# Nanobody mutations at the surface of bacilliredoxin SAR1441

The binder covers a patch of bacilliredoxin SAR1441, from Staphylococcus aureus, made of a beta strand and neighbouring loops and helices. All structures here are computed, so every effect on binding is a prediction rather than a measurement.

Target sequence: MNAYDAYMKEIAQQMRGELTQNGFTSLETSEEVSEYMNQVNADDTTFVVINSTCGCAAGLARPAAVAVATQNEHRPTNTVTVFAGQDKEATATMREFIQQVPSSPSYALFKGRDLVYFMPREFIEGRDINDIAMDLKDAFDENCK

Starting nanobody: EVQLVESGGGLVQPGRSLTLSCAASGFTFSSYAMGWYRQAPGKQRELVAAIYKDNTDYADSVKGRFTISRDNAKNSIYLQMNSLRPEDTALYYCAAIKRRNMVNPDYWGQGTQVTVSS

Predicted structure:
Amino acid sequence: MNAYDAYMKEIAQQMRGELTQNGFTSLETSEEVSEYMNQVNADDTTFVVINSTCGCAAGLARPAAVAVATQNEHRPTNTVTVFAGQDKEATATMREFIQQVPSSPSYALFKGRDLVYFMPREFIEGRDINDIAMDLKDAFDENCK
Amino acid sequence: EVQLVESGGGLVQPGRSLTLSCAASGFTFSSYAMGWYRQAPGKQRELVAAIYKDNTDYADSVKGRFTISRDNAKNSIYLQMNSLRPEDTALYYCAAIKRRNMVNPDYWGQGTQVTVSS
């Protein structure tokens, strides 16, 4: 591993920490994604954050996800993340479960294996963080009772 | 009552262009994300293009060929479809999306048929 790759991995670990320190499980290999998603029960809800190094992930997507996942009355059973660009195989495998146009950052919510909510980057970027959080709250209140 | 009325569909030859329109009423148009979805026979409905303020999103299969646009003064969205291919044949639906959930839009139109055939 060259010095540039080591530096980029260190920066990515700080960005992972914003989620993992708040209850998210970081899925970093294709096998981890498959095993995790194949073990969920039919009634479980799983909230997935597609993480990214971009500014809208840092300023909007991660903080909004953390706020709702830690503060909302109705919460998903599982909170997980894959890191686009850093963990390419894990991200590709998660996108096979999602089956939407690839987008990072983005949010997905599953009930069992069924995708019930998907918010792409285009509906995150340029928004007020409170509006994003309210949309996520509505999704949790609707699906995580 | 919310209404979304699509128009502009038809039979066109491959390589030609077509413009779809969707006129909306019964809600605060500027506050909704809007989208075009399509459904080919025997297939699931899929997103083609979406627009919210200045942000657009496109399915990979139409990127570079289709352009979504929005006119809030006319409560309308449009889909410019260039370089049409037989696989673009489908019933095209206008959709209004309040909660930014691409899986389950709040309102749908009745659809307009696009057929691309020799």
């Amino acid at each position: 591993m060259n010095a540039y790759d080591a530096y980029m991995k260190e920066i990515a670990q700080q960005m992972r920490g914003e989620l993992t320190q708040n209850g998210f499980t970081s899925l970093e290999t294709s096998e981890e994604v498959s095993e995790y998603m194949n073990q969920v029960n039919a009634d479980d809800t799983t909230f997935v954050v597609i993480n990214s190094t971009c500014g809208c992930a840092a300023g909007l997507a991660r903080p909004a996800a953390v706020a709702v996942a830690t503060q909302n009355e109705h919460r998903p059973t599982n909170t997980v993340t894959v890191f686009a660009g850093q963990d390419k195989e894990a991200t590709a495998t998660m996108r096979e479960f999602i089956q939407q146009v690839p987008s990072s950052p983005s949010y997905a919510l599953f009930k069992g294996r069924d995708l019930v909510y998907f918010m792409p980057r285009e509906f995150i970027e340029g928004r007020d963080i409170n509006d994003i959080a309210m949309d996520l709250k509505d999704a949790f209140d609707e699906n995580c009772k | 009552e919310v209404q979304l009325v699509e128009s502009g569909g038809g039979l066109v030859q491959p390589g030609r262009s077509l413009t779809l329109s969707c006129a909306a009423s019964g809600f605060t148009f500027s506050s909704y994300a809007m989208g075009w979805y399509r459904q080919a026979p025997g297939k699931q409905r899929e997103l083609v293009a979406a627009i919210y303020k200045d942000n657009t999103d496109y399915a990979d299969s139409v990127k570079g060929r289709f352009t979504i646009s929005r006119d809030n003064a006319k409560n309308s969205i449009y889909l410019q479809m260039n370089s049409l291919r037989p696989e673009d044949t489908a019933l095209y639906y206008c959709a209004a999306i309040k909660r930014r959930n691409m899986v389950n839009p709040d309102y749908w139109g009745q659809g307009t048929q696009v057929t691309v055939s020799s």

Numbering runs sequentially along each chain, not by an antibody scheme. Each candidate mutates the reference, the best binder so far, in its binding loops (CDR1 to CDR3).

1. Q: Is predicted binding diminished by changing tyrosine 52 to phenylalanine in CDR2, with isoleucine 97 to leucine and arginine 99 to threonine in CDR3? The starting design has no reliable placement to read contacts from. A: No, it is greatly enhanced, and this becomes the reference. Phe52 rests against target Phe123 and Arg127. Thr99 hydrogen-bonds through its backbone to target Tyr117 and touches Asp135, while Leu97 makes no lasting contact. Aromatic packing plausibly helps, but no single mutation can be credited.

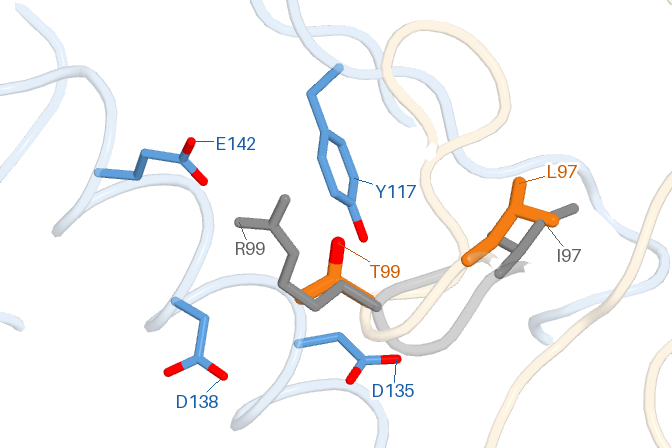
Arginine 99 to threonine and isoleucine 97 to leucine, old side chains gray and new orange, with target Tyr117, Asp135, Asp138 and Glu142 in blue. The close-ups each come from a single predicted structure, whose polar contacts are dashed; the text follows the consensus of the predictions, so the two can differ.

2. Q: Does predicted binding rise after alanine 59 to tyrosine? This CDR2 alanine grazes target Val101. A: No, it falls, and the reference stays. Tyr59 finds no stable partner, although binder Thr99 gains contact with target Asp138. The contacts do not explain the loss.

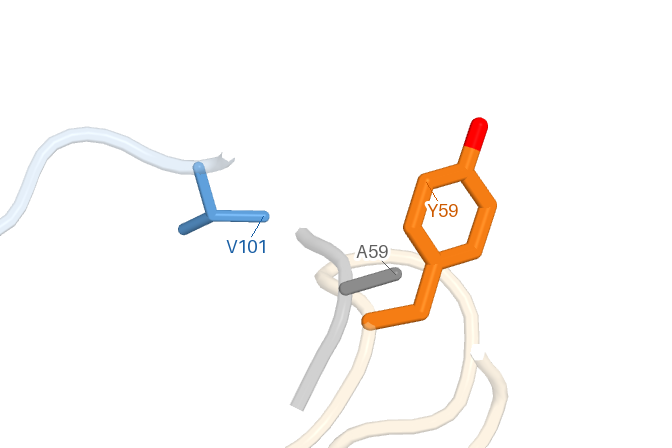
Alanine 59 to tyrosine, with target Val101.

3. Q: Is methionine 102 to tyrosine likely to make the binder stickier? This CDR3 methionine pairs backbones with target Phe118 and lies against Phe118, Pro120 and Phe123. A: No, predicted binding is about unchanged, so methionine stays. Tyrosine keeps the same contacts, suggesting that either large side chain suits this nonpolar patch.

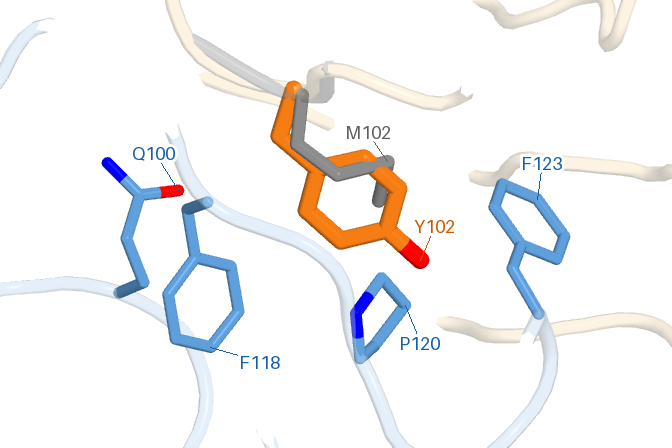
Methionine 102 to tyrosine, with target Phe118, Pro120 and Phe123.

4. Q: Does alanine 33 to isoleucine, with threonine 99 to methionine, strengthen or weaken the modelled complex? Ala33, in CDR1, touches target Phe123, and Thr99 contacts target Tyr117 and Asp135. A: It weakens it greatly, and neither mutation is kept. The binder can no longer be placed reliably. Isoleucine may crowd target Phe123, but either mutation could be responsible.

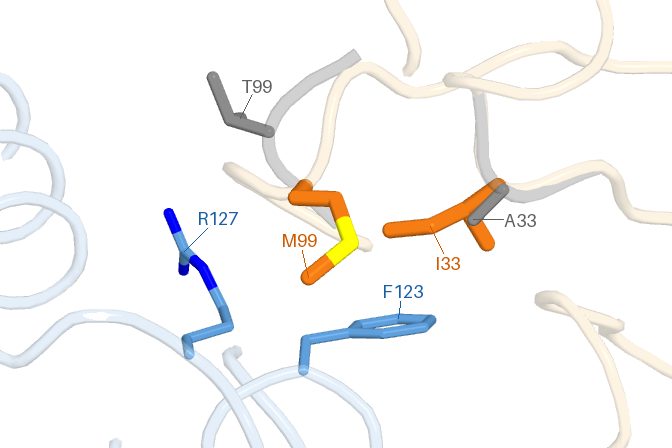
Alanine 33 to isoleucine and threonine 99 to methionine, with the old binder overlaid on the new pose, and target Phe123 and Arg127.

5. Q: Is predicted binding diminished by arginine 100 to tyrosine? This CDR3 arginine touches target Met119 and Phe123, forms a salt bridge with Asp135 and sits near the similarly charged Arg127. A: No, it is enhanced, giving a new reference. Tyr100 lies against target Phe123 and Arg127. Binder Lys53 gains a hydrogen bond to the target's Gly126 backbone, Leu97 reaches target Phe123 and Met102 reaches target Val101, while Thr99 leaves target Asp135. Trading repulsion for aromatic packing probably outweighs the lost salt bridge.

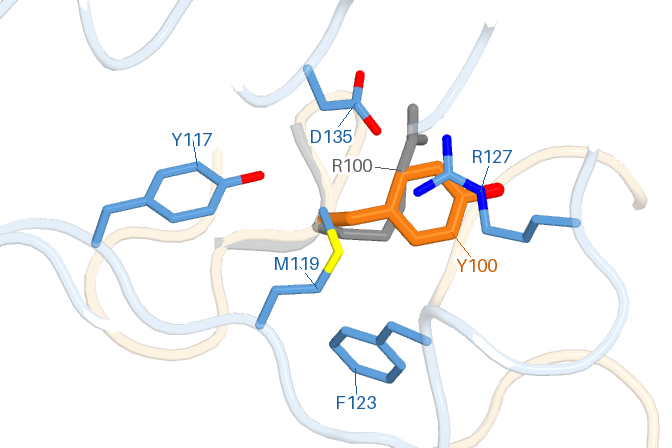
Arginine 100 to tyrosine, with target Met119, Phe123, Arg127 and Asp135.

6. Q: Does predicted binding rise after threonine 56 to alanine and asparagine 101 to aspartate? Thr56, in CDR2, brushes target Glu122. Asn101, in CDR3, hydrogen-bonds to the target backbone at Val116 and Phe118 and touches Tyr117. A: No, it falls sharply, and the reference stays. No dependable binding arrangement remains. Aspartate cannot donate hydrogen bonds as asparagine's amide does, which may matter, though this pair does not isolate the cause.

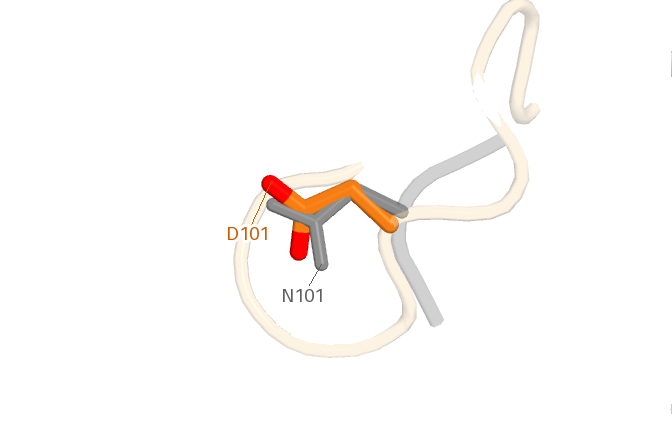
Asparagine 101 to aspartate, with the old binder overlaid on the new pose.

7. Q: Are aspartate 57 to valine, asparagine 101 to aspartate and asparagine 104 to arginine likely to make the binder stickier? Asp57, in CDR2, touches the similarly charged target Glu122. Asn101 bonds to the target backbone at Val116 and Phe118, and Asn104, in CDR3, does so at Val116. A: No, it is predicted to be less sticky, and the reference stays. Val57 touches target Val101 and Glu122. Arg104 keeps the backbone bond, rests on target Val116 and bonds to Asn143. Asp101 retains target Tyr117 and Phe118 but loses the Val116 bond, a plausible cost alongside small packing shifts elsewhere in CDR3.

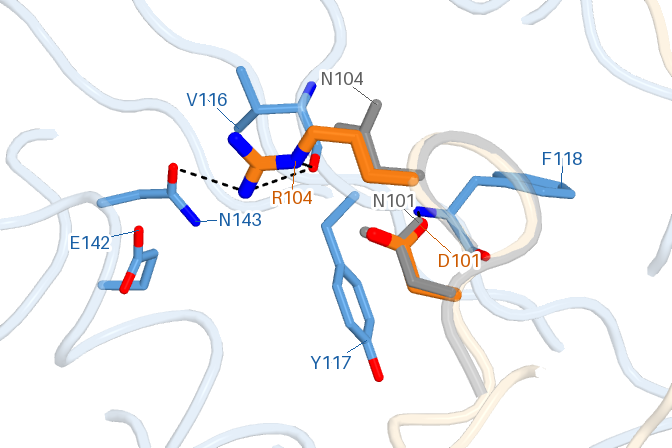
Asparagine 101 to aspartate and asparagine 104 to arginine, with target Val116, Tyr117, Phe118 and Asn143.

8. Q: Does aspartate 57 to valine, with asparagine 104 to arginine, strengthen or weaken the modelled complex? The old residues contact target Glu122 and Val116, respectively. A: It strengthens it, and both mutations enter the reference. Val57 meets target Val101 and Glu122, Arg104 rests on target Val116 without the hydrogen bond, and Met102 leaves target Val101. Relief of charge repulsion may explain the gain, though neither mutation is tested alone. Candidate 7 differs only by Asp101, which singles out that mutation as harmful.

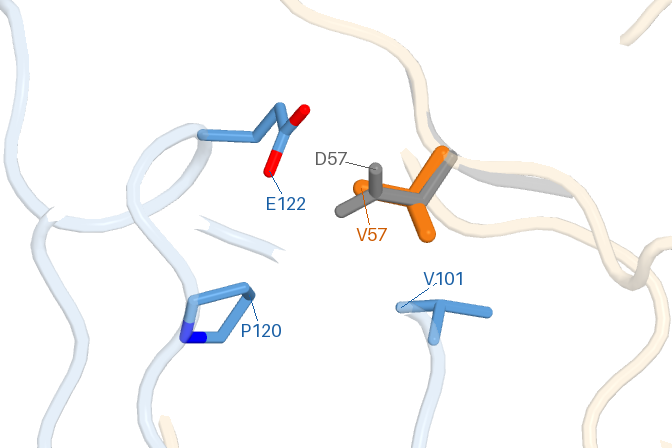
Aspartate 57 to valine, with target Val101, Pro120 and Glu122.

9. Q: Is predicted binding diminished by tyrosine 58 to serine? This CDR2 tyrosine skims target Val101. A: No, it is about the same, and tyrosine stays. Serine skims the same residue, while binder Met102 regains target Val101 and binder Val103 loses target Phe118. The ring seems to contribute little.

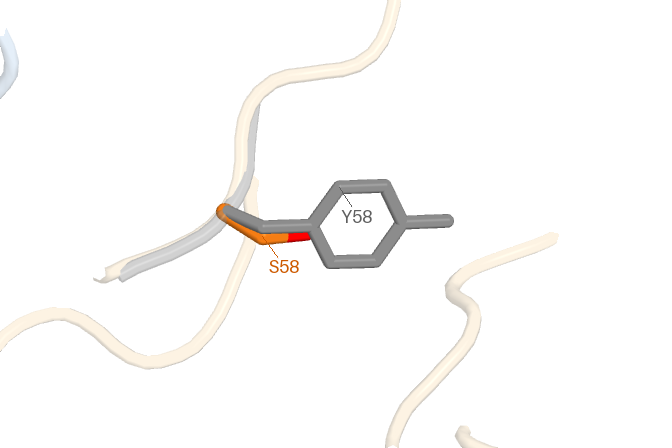
Tyrosine 58 to serine in close-up.

10. Q: Does predicted binding rise after threonine 99 to lysine? The threonine's backbone bonds to target Tyr117. A: No, it stays roughly flat, and threonine remains. Lys99 keeps that bond and forms a salt bridge with target Glu142, and binder Arg104 forms another with target Asp114. Such charge pairs may barely repay the cost of shedding water.

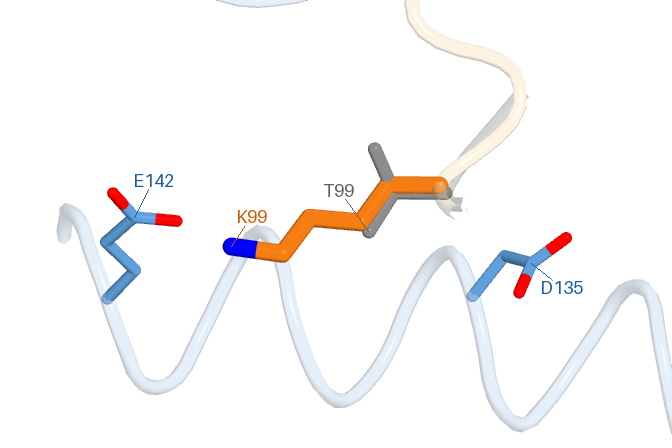
Threonine 99 to lysine, with target Asp135 and Glu142.

11. Q: Is asparagine 55 to aspartate likely to make the binder stickier? This CDR2 asparagine touches target Glu122 and bonds to the backbones of Glu122 and Glu125. A: No, predicted binding is about unchanged, and asparagine stays. Asp55 still touches target Glu122, but loses both bonds and brings negative charge near Glu125. The contacts do not explain this tolerance.

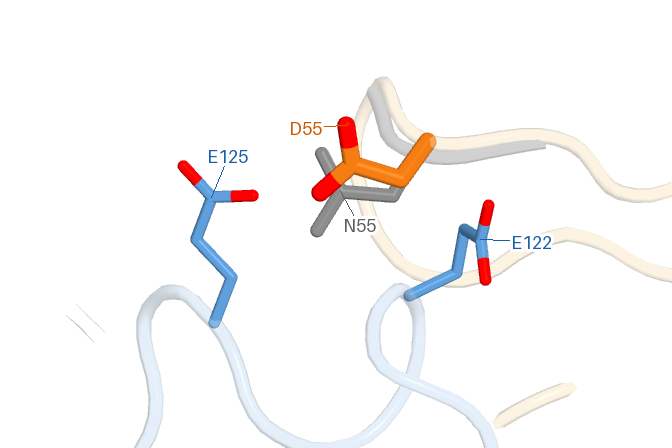
Asparagine 55 to aspartate, with target Glu122 and Glu125.

12. Q: Does valine 103 to isoleucine strengthen or weaken the modelled complex? This CDR3 valine touches target Gln100 and the strand from Leu115 to Phe118. A: It does neither appreciably, so valine stays. Isoleucine keeps all those contacts except Phe118, suggesting that its extra carbon fits but adds little.

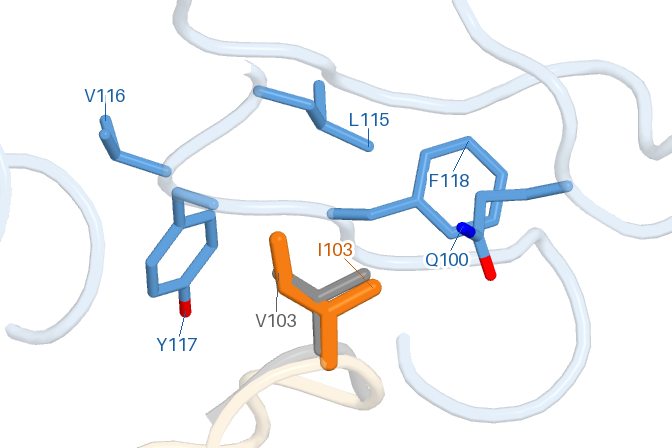
Valine 103 to isoleucine, with target Gln100 and Leu115 through Phe118.

13. Q: Is predicted binding diminished by phenylalanine 52 to valine and arginine 104 to alanine? Phe52 touches target Phe123 and Arg127, and Arg104 touches target Val116. A: Yes, it is diminished, and neither mutation is kept. Val52 reaches only target Phe123, Ala104 hardly meets target Val116, and Lys53 loses its bond to target Gly126. Reduced packing is the likely cause, with each mutation's share unknown.

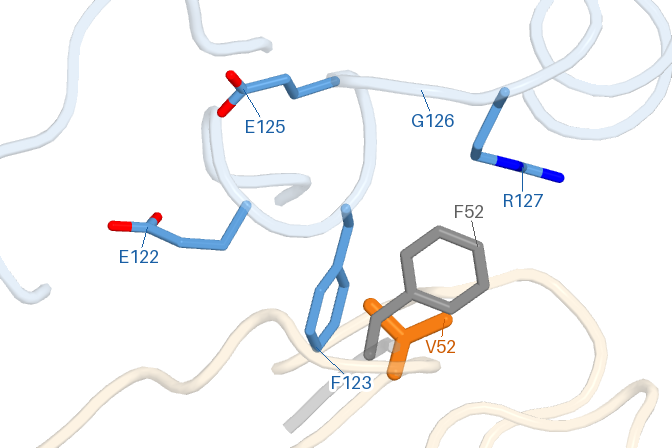
Phenylalanine 52 to valine, with target Phe123, Gly126 and Arg127.

14. Q: Does predicted binding rise after alanine 33 to valine and lysine 53 to threonine? Ala33 touches target Phe123, and Lys53, in CDR2, bonds to the target's Gly126 backbone. A: No, it stays about level, and the reference stands. Val33 keeps its contact, while Thr53 has no steady partner. The lysine's bond seems dispensable, unless valine compensates for it.

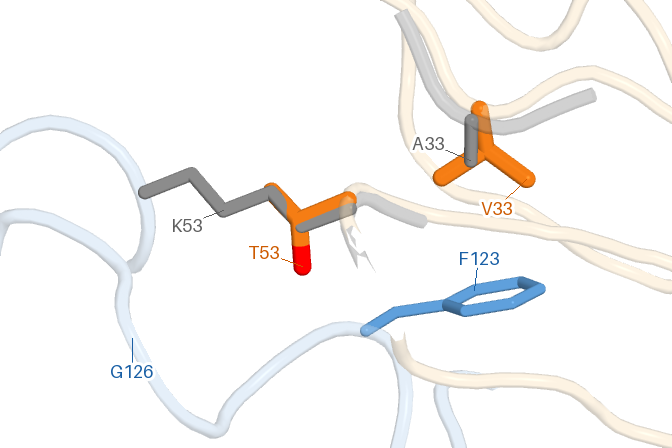
Alanine 33 to valine and lysine 53 to threonine, with target Phe123 and Gly126.

15. Q: Are threonine 99 to arginine and tyrosine 100 to arginine likely to make the binder stickier? Thr99 bonds to target Tyr117, and Tyr100 lies against target Phe123 and Arg127. A: No, predicted binding is about unchanged, and the reference stays. Arg99 keeps the backbone bond, touches target Asp138 and forms a salt bridge with Glu142. Arg100 touches target Met119 and Phe123 and pairs with Asp135, again near Arg127. Elsewhere, packing shifts and binder Lys53 loses its bond. Given candidate 5, Arg99 may offset a cost at position 100.

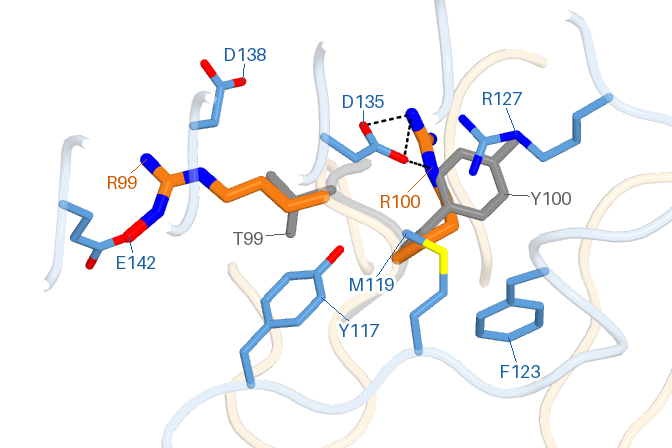
Threonine 99 to arginine and tyrosine 100 to arginine, with target Phe123, Arg127, Asp135 and Glu142.

The best design is candidate 8, predicted to bind far better than the start, with a confidently modelled interface. It carries Phe52, Val57, Leu97, Thr99, Tyr100 and Arg104.

Final sequence: EVQLVESGGGLVQPGRSLTLSCAASGFTFSSYAMGWYRQAPGKQRELVAAIFKDNTVYADSVKGRFTISRDNAKNSIYLQMNSLRPEDTALYYCAALKTYNMVRPDYWGQGTQVTVSS

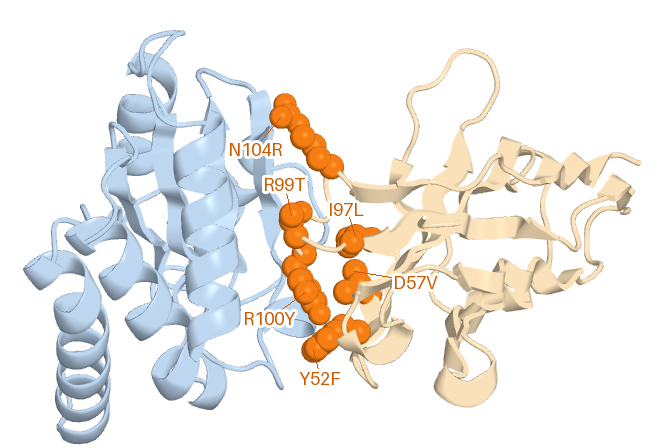
The final complex, target pale blue and binder pale orange, with side chains that differ from the start as orange spheres.

The predictions favor nonpolar packing around target Phe123, supplied by binder Ala33, Ala50, Phe52, Leu97, Tyr100 and Met102, with the rings at 52 and 100 also meeting target Arg127. Along the target strand, they favor a hydrogen-bonding asparagine at binder position 101, methionine or tyrosine at 102, and valine or isoleucine at 103. Uncharged valine at 57 and long arginine at 104 are favored together, while extra salt bridges from position 99 bring no clear gain. They disfavor aspartate at 101, tyrosine at 59, shrinking 52 and 104 together, and pairing isoleucine at 33 with methionine at 99.